User: A loop tyrosine stands out at this site on a DUF427 domain-containing protein from Alphaproteobacteria. How does this 77-residue minibinder meet it?

Target: MSSHITITPIEGPVSIAAGKISLGESRNALEMREGGYPPVVYVPRGDIAMGKLKRTTRATTCPWKGQASYYSITTPDGVLDNAVWSYEEPKADVAQIAGHLAFYTDRVTVTRG

Starting binder: MSKEEKIVEKFLTIAQPYFINEATKEDKKELVKVLAKKFTLKEIKIVYEALKNKDDEYAKEFKKQIKKAIKVLKKRQ

Computed backbone of the complex, before any changes:
Amino acid sequence: MSSHITITPIEGPVSIAAGKISLGESRNALEMREGGYPPVVYVPRGDIAMGKLKRTTRATTCPWKGQASYYSITTPDGVLDNAVWSYEEPKADVAQIAGHLAFYTDRVTVTRG
Amino acid sequence: MSKEEKIVEKFLTIAQPYFINEATKEDKKELVKVLAKKFTLKEIKIVYEALKNKDDEYAKEFKKQIKKAIKVLKKRQ
Repeated sequence: MSSHITITPIEGPVSIAAGKISLGESRNALEMREGGYPPVVYVPRGDIAMGKLKRTTRATTCPWKGQASYYSITTPDGVLDNAVWSYEEPKADVAQIAGHLAFYTDRVTVTRG
Repeated sequence: MSKEEKIVEKFLTIAQPYFINEATKEDKKELVKVLAKKFTLKEIKIVYEALKNKDDEYAKEFKKQIKKAIKVLKKRQ
């Protein structure tokens, strides 16, 4: 069961950066909580500079969320491999994250407020 | 937030994406490399102590990766 997953709107702005490069800002971001651990931020792709991202061949499958696709980020200092994921056709219980991107925070800075 | 709490939050924020995306064996190896790069031995031990008494499935998996990162960091000393 996916009752351990909650999705709520994030109040206020969320900014996404890779080093010195801004990837975008959103006032329509969502947070997803799984279990008792920190939330993951999901940002509408319309608020992200998709031209700096390149979809890769990596795919993973979550029983609760569906298949995730991945993107690399091109920066002046190099490529951040598979630093972004998205559930392109998420399962019904998490349908709200369709069209949203999430980020590996060892490589991407996500800032609220 | 205390310095120790900031270190633990940094760890959880970095590590969580690896497990919510159904970490493969290779993903877990990558996480260990990231932890050894992003944390000092002192910092990663702080995280271990904060999770020491947690027995949920996420905490169990995090502690496994932390122990591996400790081994990597000790070999570099």

Advisor: That is the target's Tyr37, surrounded by the binder's Leu12, Asp56, Tyr58 and Phe62. The binder's first helix also lies across target Pro38, Trp85, Tyr104 and Thr105, while its second reaches target Arg58 and Asp106. All structures and outcomes here are computed, with no experiment behind them. Each round makes one substitution in the working design, the best binder so far.

User: Is valine 34 to lysine predicted to improve on the starting binder?

Advisor: No, it is a predicted step backward. Val34, in the binder's second helix, rests against the target's Asp106. Lysine might seem a natural partner for that acid, but it cannot be placed reliably, so its contacts offer no explanation.

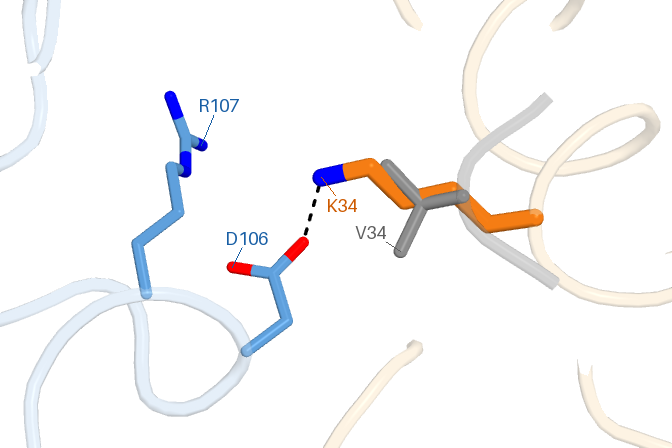
Valine 34 to lysine, with the old side chain gray, the new one orange, and target Asp106 and Arg107 blue. The close-ups each come from a single predicted structure, whose polar contacts are dashed; some don't hold up in repeat predictions, and the text doesn't count them.

User: How does glutamate 9 to tyrosine fare?

Advisor: It fares better in the prediction and joins the working design. Glu9, in the first helix, has no lasting contact with the target, whereas tyrosine lies against target Pro38. Aromatic rings often stack well on proline, which plausibly explains the gain. Elsewhere, binder Asn21 gains a hydrogen bond to target Tyr70, and binder Thr13 loses its packing against target Thr105.

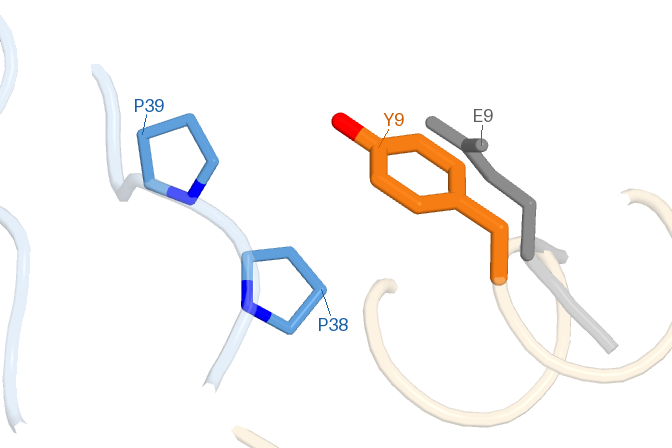
Glutamate 9 to tyrosine, with target Pro38 and Pro39.

User: Does proline 17 to asparagine tighten or loosen the modelled complex?

Advisor: It loosens the modelled complex. Pro17, in the first helix, sits against target Trp85 and Tyr104. Asparagine keeps both contacts and adds a hydrogen bond to target Thr105, but binder Asn21 trades its bonds to target Arg58 and Tyr104 for one to Tyr87. Proline's compact, rigid ring may position this stretch better.

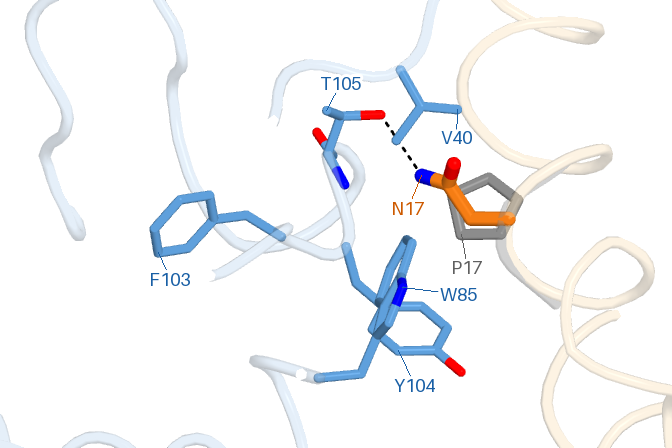
Proline 17 to asparagine, with target Trp85, Tyr104 and Thr105.

User: Could asparagine 21 to histidine boost binding?

Advisor: No, predicted binding stays about level, so Asn21 remains. At the end of the first helix, it touches target Trp85 and hydrogen-bonds to Tyr70, Tyr104 and, through its own backbone, Arg58. Histidine bonds to Arg58 and leans on target Thr60, while binder Lys38 gains a bond to the backbone of target Asp106. The two arrangements seem to be worth about the same.

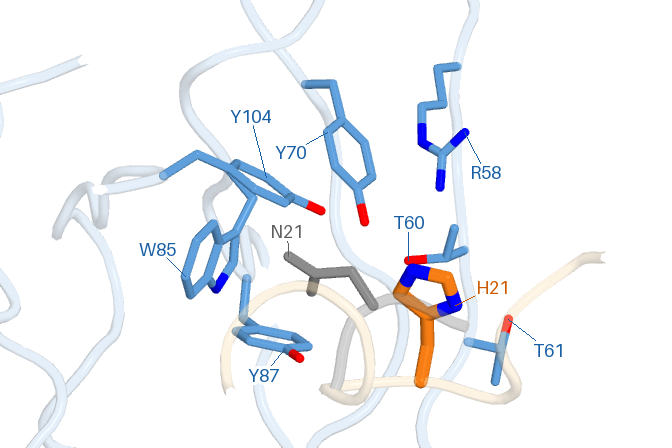
Asparagine 21 to histidine, with target Arg58, Thr60, Tyr70, Trp85 and Tyr104.

User: Can the glutamine 16 to glycine variant out-bind the working design?

Advisor: No, it is predicted to fall far short. In the working design, Gln16 only brushes target Tyr37, Pro38 and Val40, and glycine keeps just a faint touch on Tyr37. Binder Leu12 also loses its contact with that tyrosine, among other shifts. Since glycine favors helices poorly, a less stable first helix may account for the size of the loss.

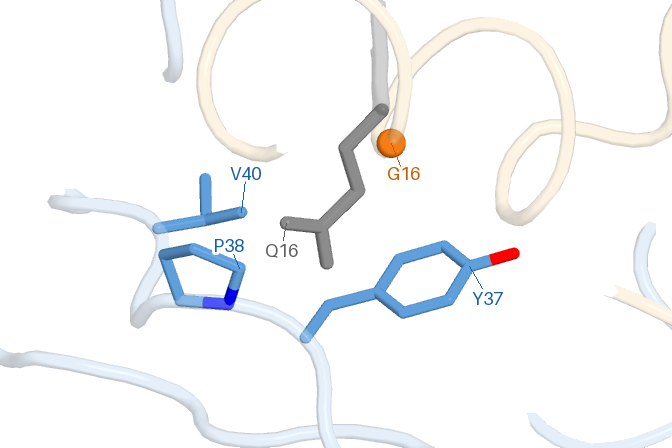
Glutamine 16 to glycine, with target Tyr37, Pro38 and Val40.

User: Is tyrosine 9 to threonine an improvement?

Advisor: No, the prediction is a step backward. Threonine gives up the contact with target Pro38 and finds no steady replacement, although binder Thr13 settles back against target Thr105. The short, branched side chain probably cannot span the gap that the ring covers.

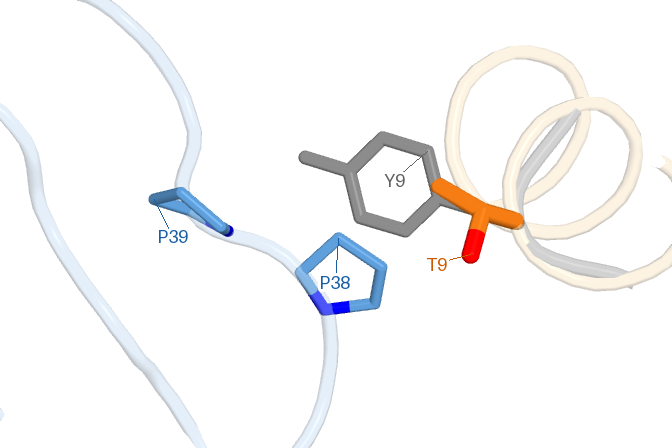
Tyrosine 9 to threonine, with target Pro38 and Pro39.

User: How does proline 17 to leucine compare with the working design?

Advisor: It is predicted to fare worse. Leucine keeps proline's contacts with target Trp85 and Tyr104 and adds Val40 and Thr105. However, two backbone hydrogen bonds disappear, from binder Thr13 to target Thr105 and from binder Asn21 to target Arg58. As with asparagine, extra contacts here seem to cost the neighbors their fit.

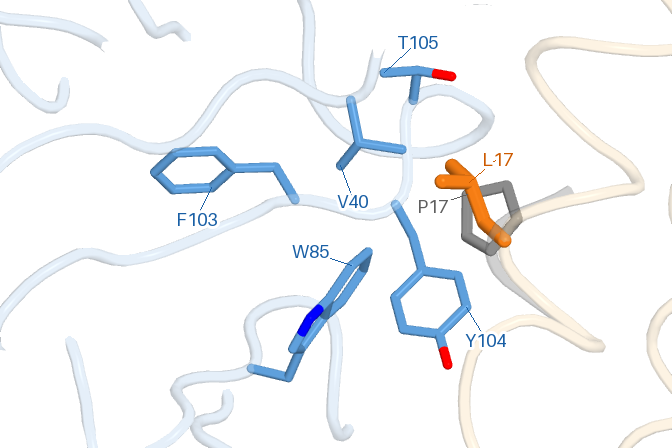
Proline 17 to leucine, with target Val40, Trp85, Tyr104 and Thr105.

User: Does lysine 54 to alanine make the complex tighter or looser?

Advisor: Looser, as modelled. Lys54 sits in a binder loop and grazes target Tyr37, while alanine makes no steady contact. Binder Glu22 picks up a contact with target Thr60. Such small changes do not readily explain the loss.

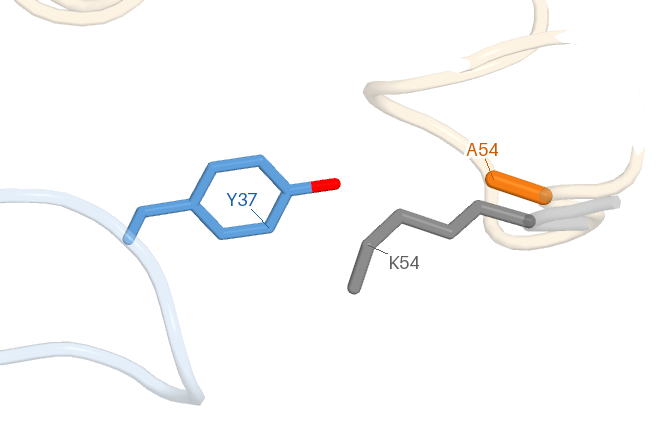
Lysine 54 to alanine, with target Tyr37.

User: Could tyrosine 9 to lysine strengthen binding?

Advisor: No, it is expected to reduce binding. The contact with target Pro38 vanishes and nothing replaces it. Lysine is long but flexible, which suggests that this position needs a broad, flat surface as well as reach.

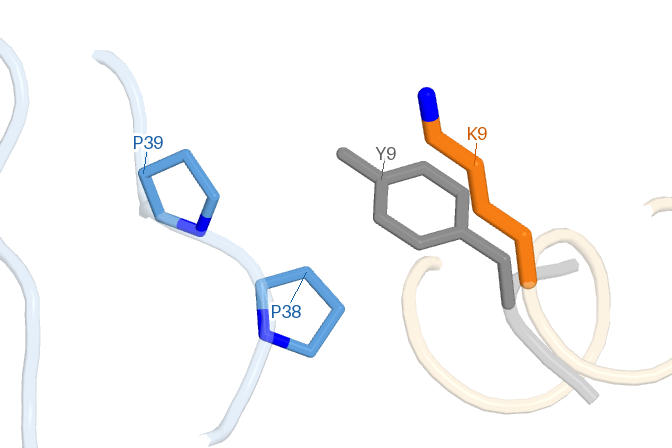
Tyrosine 9 to lysine, with target Pro38 and Pro39.

User: Can leucine 12 to valine beat the working design?

Advisor: No, it falls short in the prediction. From the first helix, both side chains touch target Tyr37 and Pro38, so the partners alone do not explain it. Valine is shorter and less comfortable in a helix, and may fill the space less snugly.

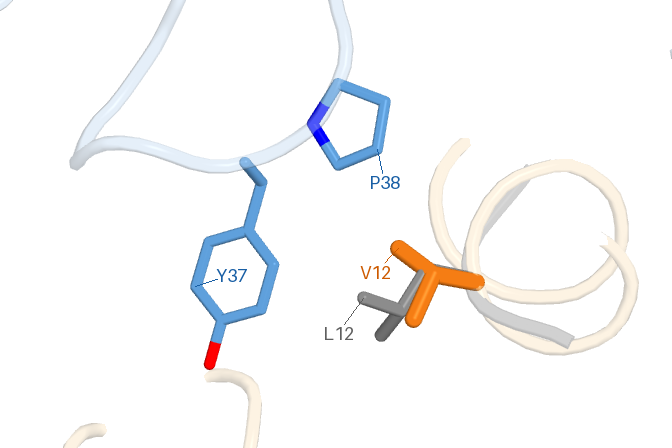
Leucine 12 to valine, with target Tyr37 and Pro38.

User: Does lysine 54 to methionine improve the design?

Advisor: No, it is a computed step backward. Methionine skims target Tyr37 much as lysine does, and binder Glu22 again meets target Thr60. Methionine keeps most of lysine's length but, like alanine, is neutral, so the positive charge may matter even without a visible salt bridge.

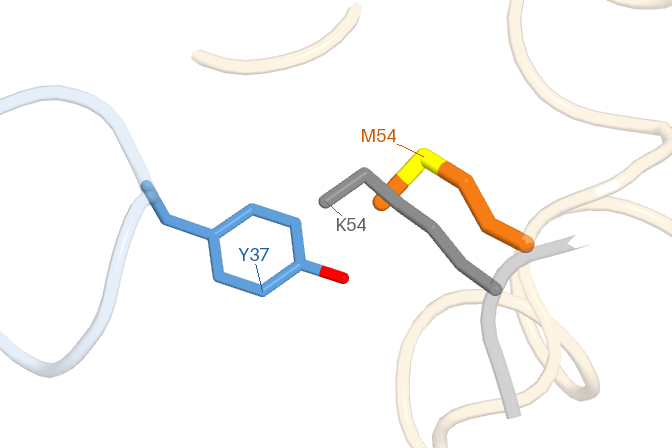
Lysine 54 to methionine, with target Tyr37.

User: How does aspartate 27 to asparagine fare?

Advisor: It fares worse in the model. Asp27, in the second helix, forms a salt bridge with target Arg58, which the neutral amide reduces to a hydrogen bond. Binder Ile20 gains contacts, but binder Asn21 loses some with target Arg58, Tyr70 and Tyr104. With the shape nearly unchanged, the lost charge pairing is the likely cause.

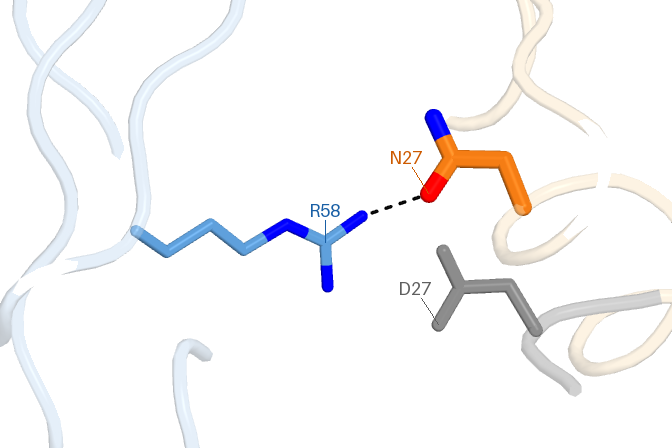
Aspartate 27 to asparagine, with target Arg58.

User: Does lysine 54 to tyrosine tighten or loosen the complex?

Advisor: It greatly loosens the modelled complex. Lysine lightly touches target Tyr37, but the new ring's position is too uncertain to assign contacts. Lost charge and added bulk in this loop are possible causes, though both are conjecture.

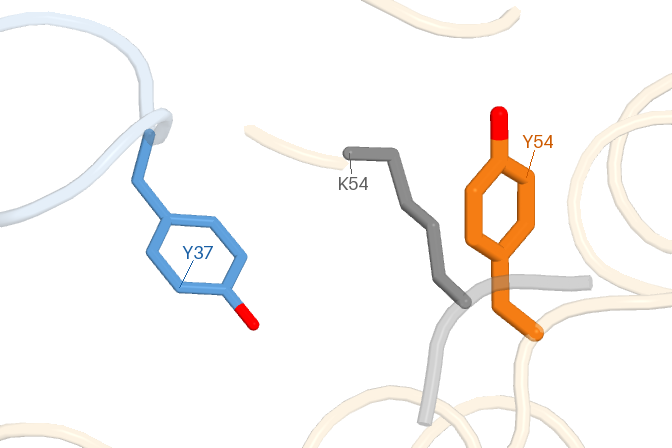
Lysine 54 to tyrosine, with target Tyr37.

User: Could threonine 24 to glutamine boost binding?

Advisor: No, predicted binding drops. Neither residue makes a lasting target contact from this binder loop, so any effect is probably indirect. Nearby, binder Asn21 moves its backbone bond from target Arg58 to Thr60, gains a bond to Tyr87 and stops resting on Tyr70. These mixed shifts leave the cause unclear.

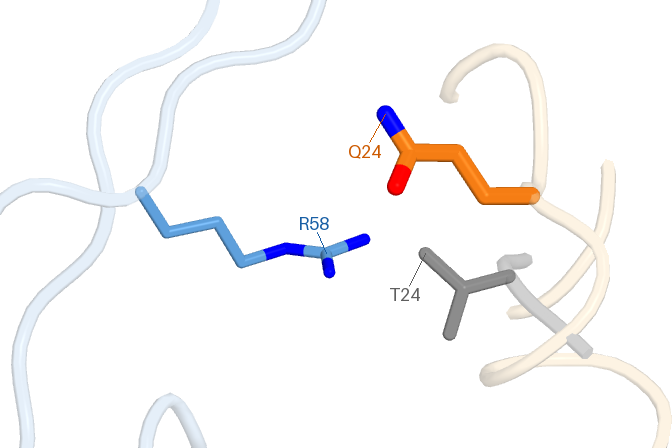
Threonine 24 to glutamine, with target Arg58.

User: Can the isoleucine 20 to phenylalanine variant out-bind the working design?

Advisor: Yes, by a large predicted margin, and Phe20 is carried forward alongside Tyr9. Ile20, in the first helix, only skims target Glu34, Val40 and Tyr87. Phenylalanine presses against Glu34 and Val40, and makes a backbone hydrogen bond with target Lys65. The larger ring appears to fill space that isoleucine leaves open. Around it, binder Gln16 settles onto target Pro38, and binder Asn21 exchanges bonds to target Arg58 and Tyr70 for bonds to Thr60 and Tyr87.

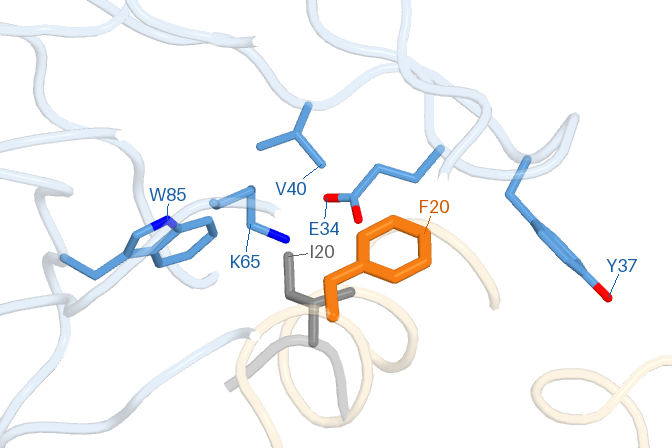
Isoleucine 20 to phenylalanine, with target Glu34, Tyr37, Val40, Lys65 and Trp85.

User: Is lysine 54 to arginine an improvement on this working design?

Advisor: No, the two are predicted to be roughly equal, and lysine stays. Lys54 now rests against target Tyr37. Arginine keeps that contact and adds a hydrogen bond, and binder Phe20 also reaches Tyr37, without clear benefit. That arginine is tolerated fits a preference for positive charge, although the neutral replacements belong to an earlier working design.

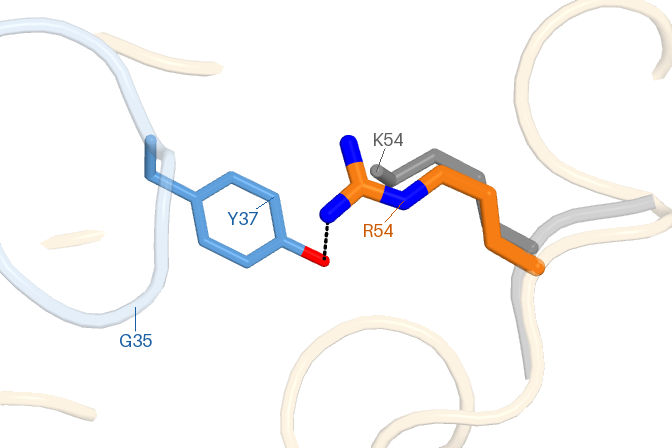
Lysine 54 to arginine, with target Gly35 and Tyr37.

User: How does leucine 12 to histidine fare?

Advisor: Far worse, according to the prediction. Histidine still touches target Tyr37 and Pro38, but binder Phe20 shifts from target Val40 to Tyr37. Binder Asn21 loses its bond to target Tyr104, and binder Glu22 leaves target Cys62. A polar, rigid ring probably fits leucine's greasy niche badly enough to disturb contacts farther along the helix.

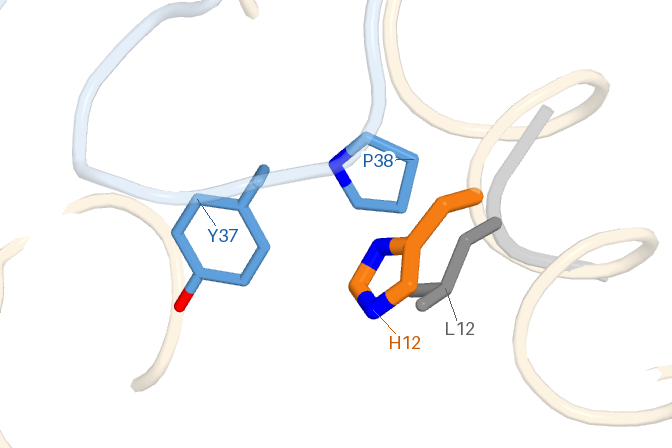
Leucine 12 to histidine, with target Tyr37 and Pro38.

User: Which design is best overall?

Advisor: The one combining glutamate 9 to tyrosine with isoleucine 20 to phenylalanine. It is predicted to be far better than the start, and its interface is modelled with confidence.

Final binder: MSKEEKIVYKFLTIAQPYFFNEATKEDKKELVKVLAKKFTLKEIKIVYEALKNKDDEYAKEFKKQIKKAIKVLKKRQ

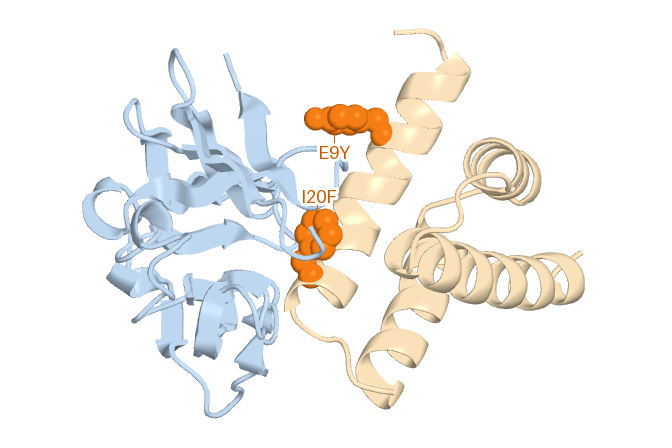
The whole final complex, with the target pale blue, the binder pale orange, and the binder's substituted Tyr9 and Phe20 as orange spheres.

User: What does this target want from a binder?

Advisor: The predictions favor a first helix with closely fitting, largely nonpolar side chains. That means an aromatic ring at binder position 9 over target Pro38, leucine at 12 against Tyr37 and Pro38, proline at 17 against Trp85 and Tyr104, and above all phenylalanine at 20 against Glu34 and Val40.

Polar contacts surround that packing. Binder Gln16 bonds to the backbone of target Pro38, and a negative charge at binder position 27 pairs with target Arg58. Binder position 21 accepts asparagine or histidine, while 54 does best with lysine or arginine. The binder's Asp56, Tyr58, Ala59 and Phe62 also enclose target Tyr37, though no round tests them.

The predictions disfavor glycine at binder position 16, valine or histidine at 12, lysine at 34, glutamine at 24, losing the ring at 9 or 17, and removing the charge at 27 or 54. Extra contacts alone are a poor guide: the predicted gains come from placing aromatic rings where the binder previously has little or no contact with the target.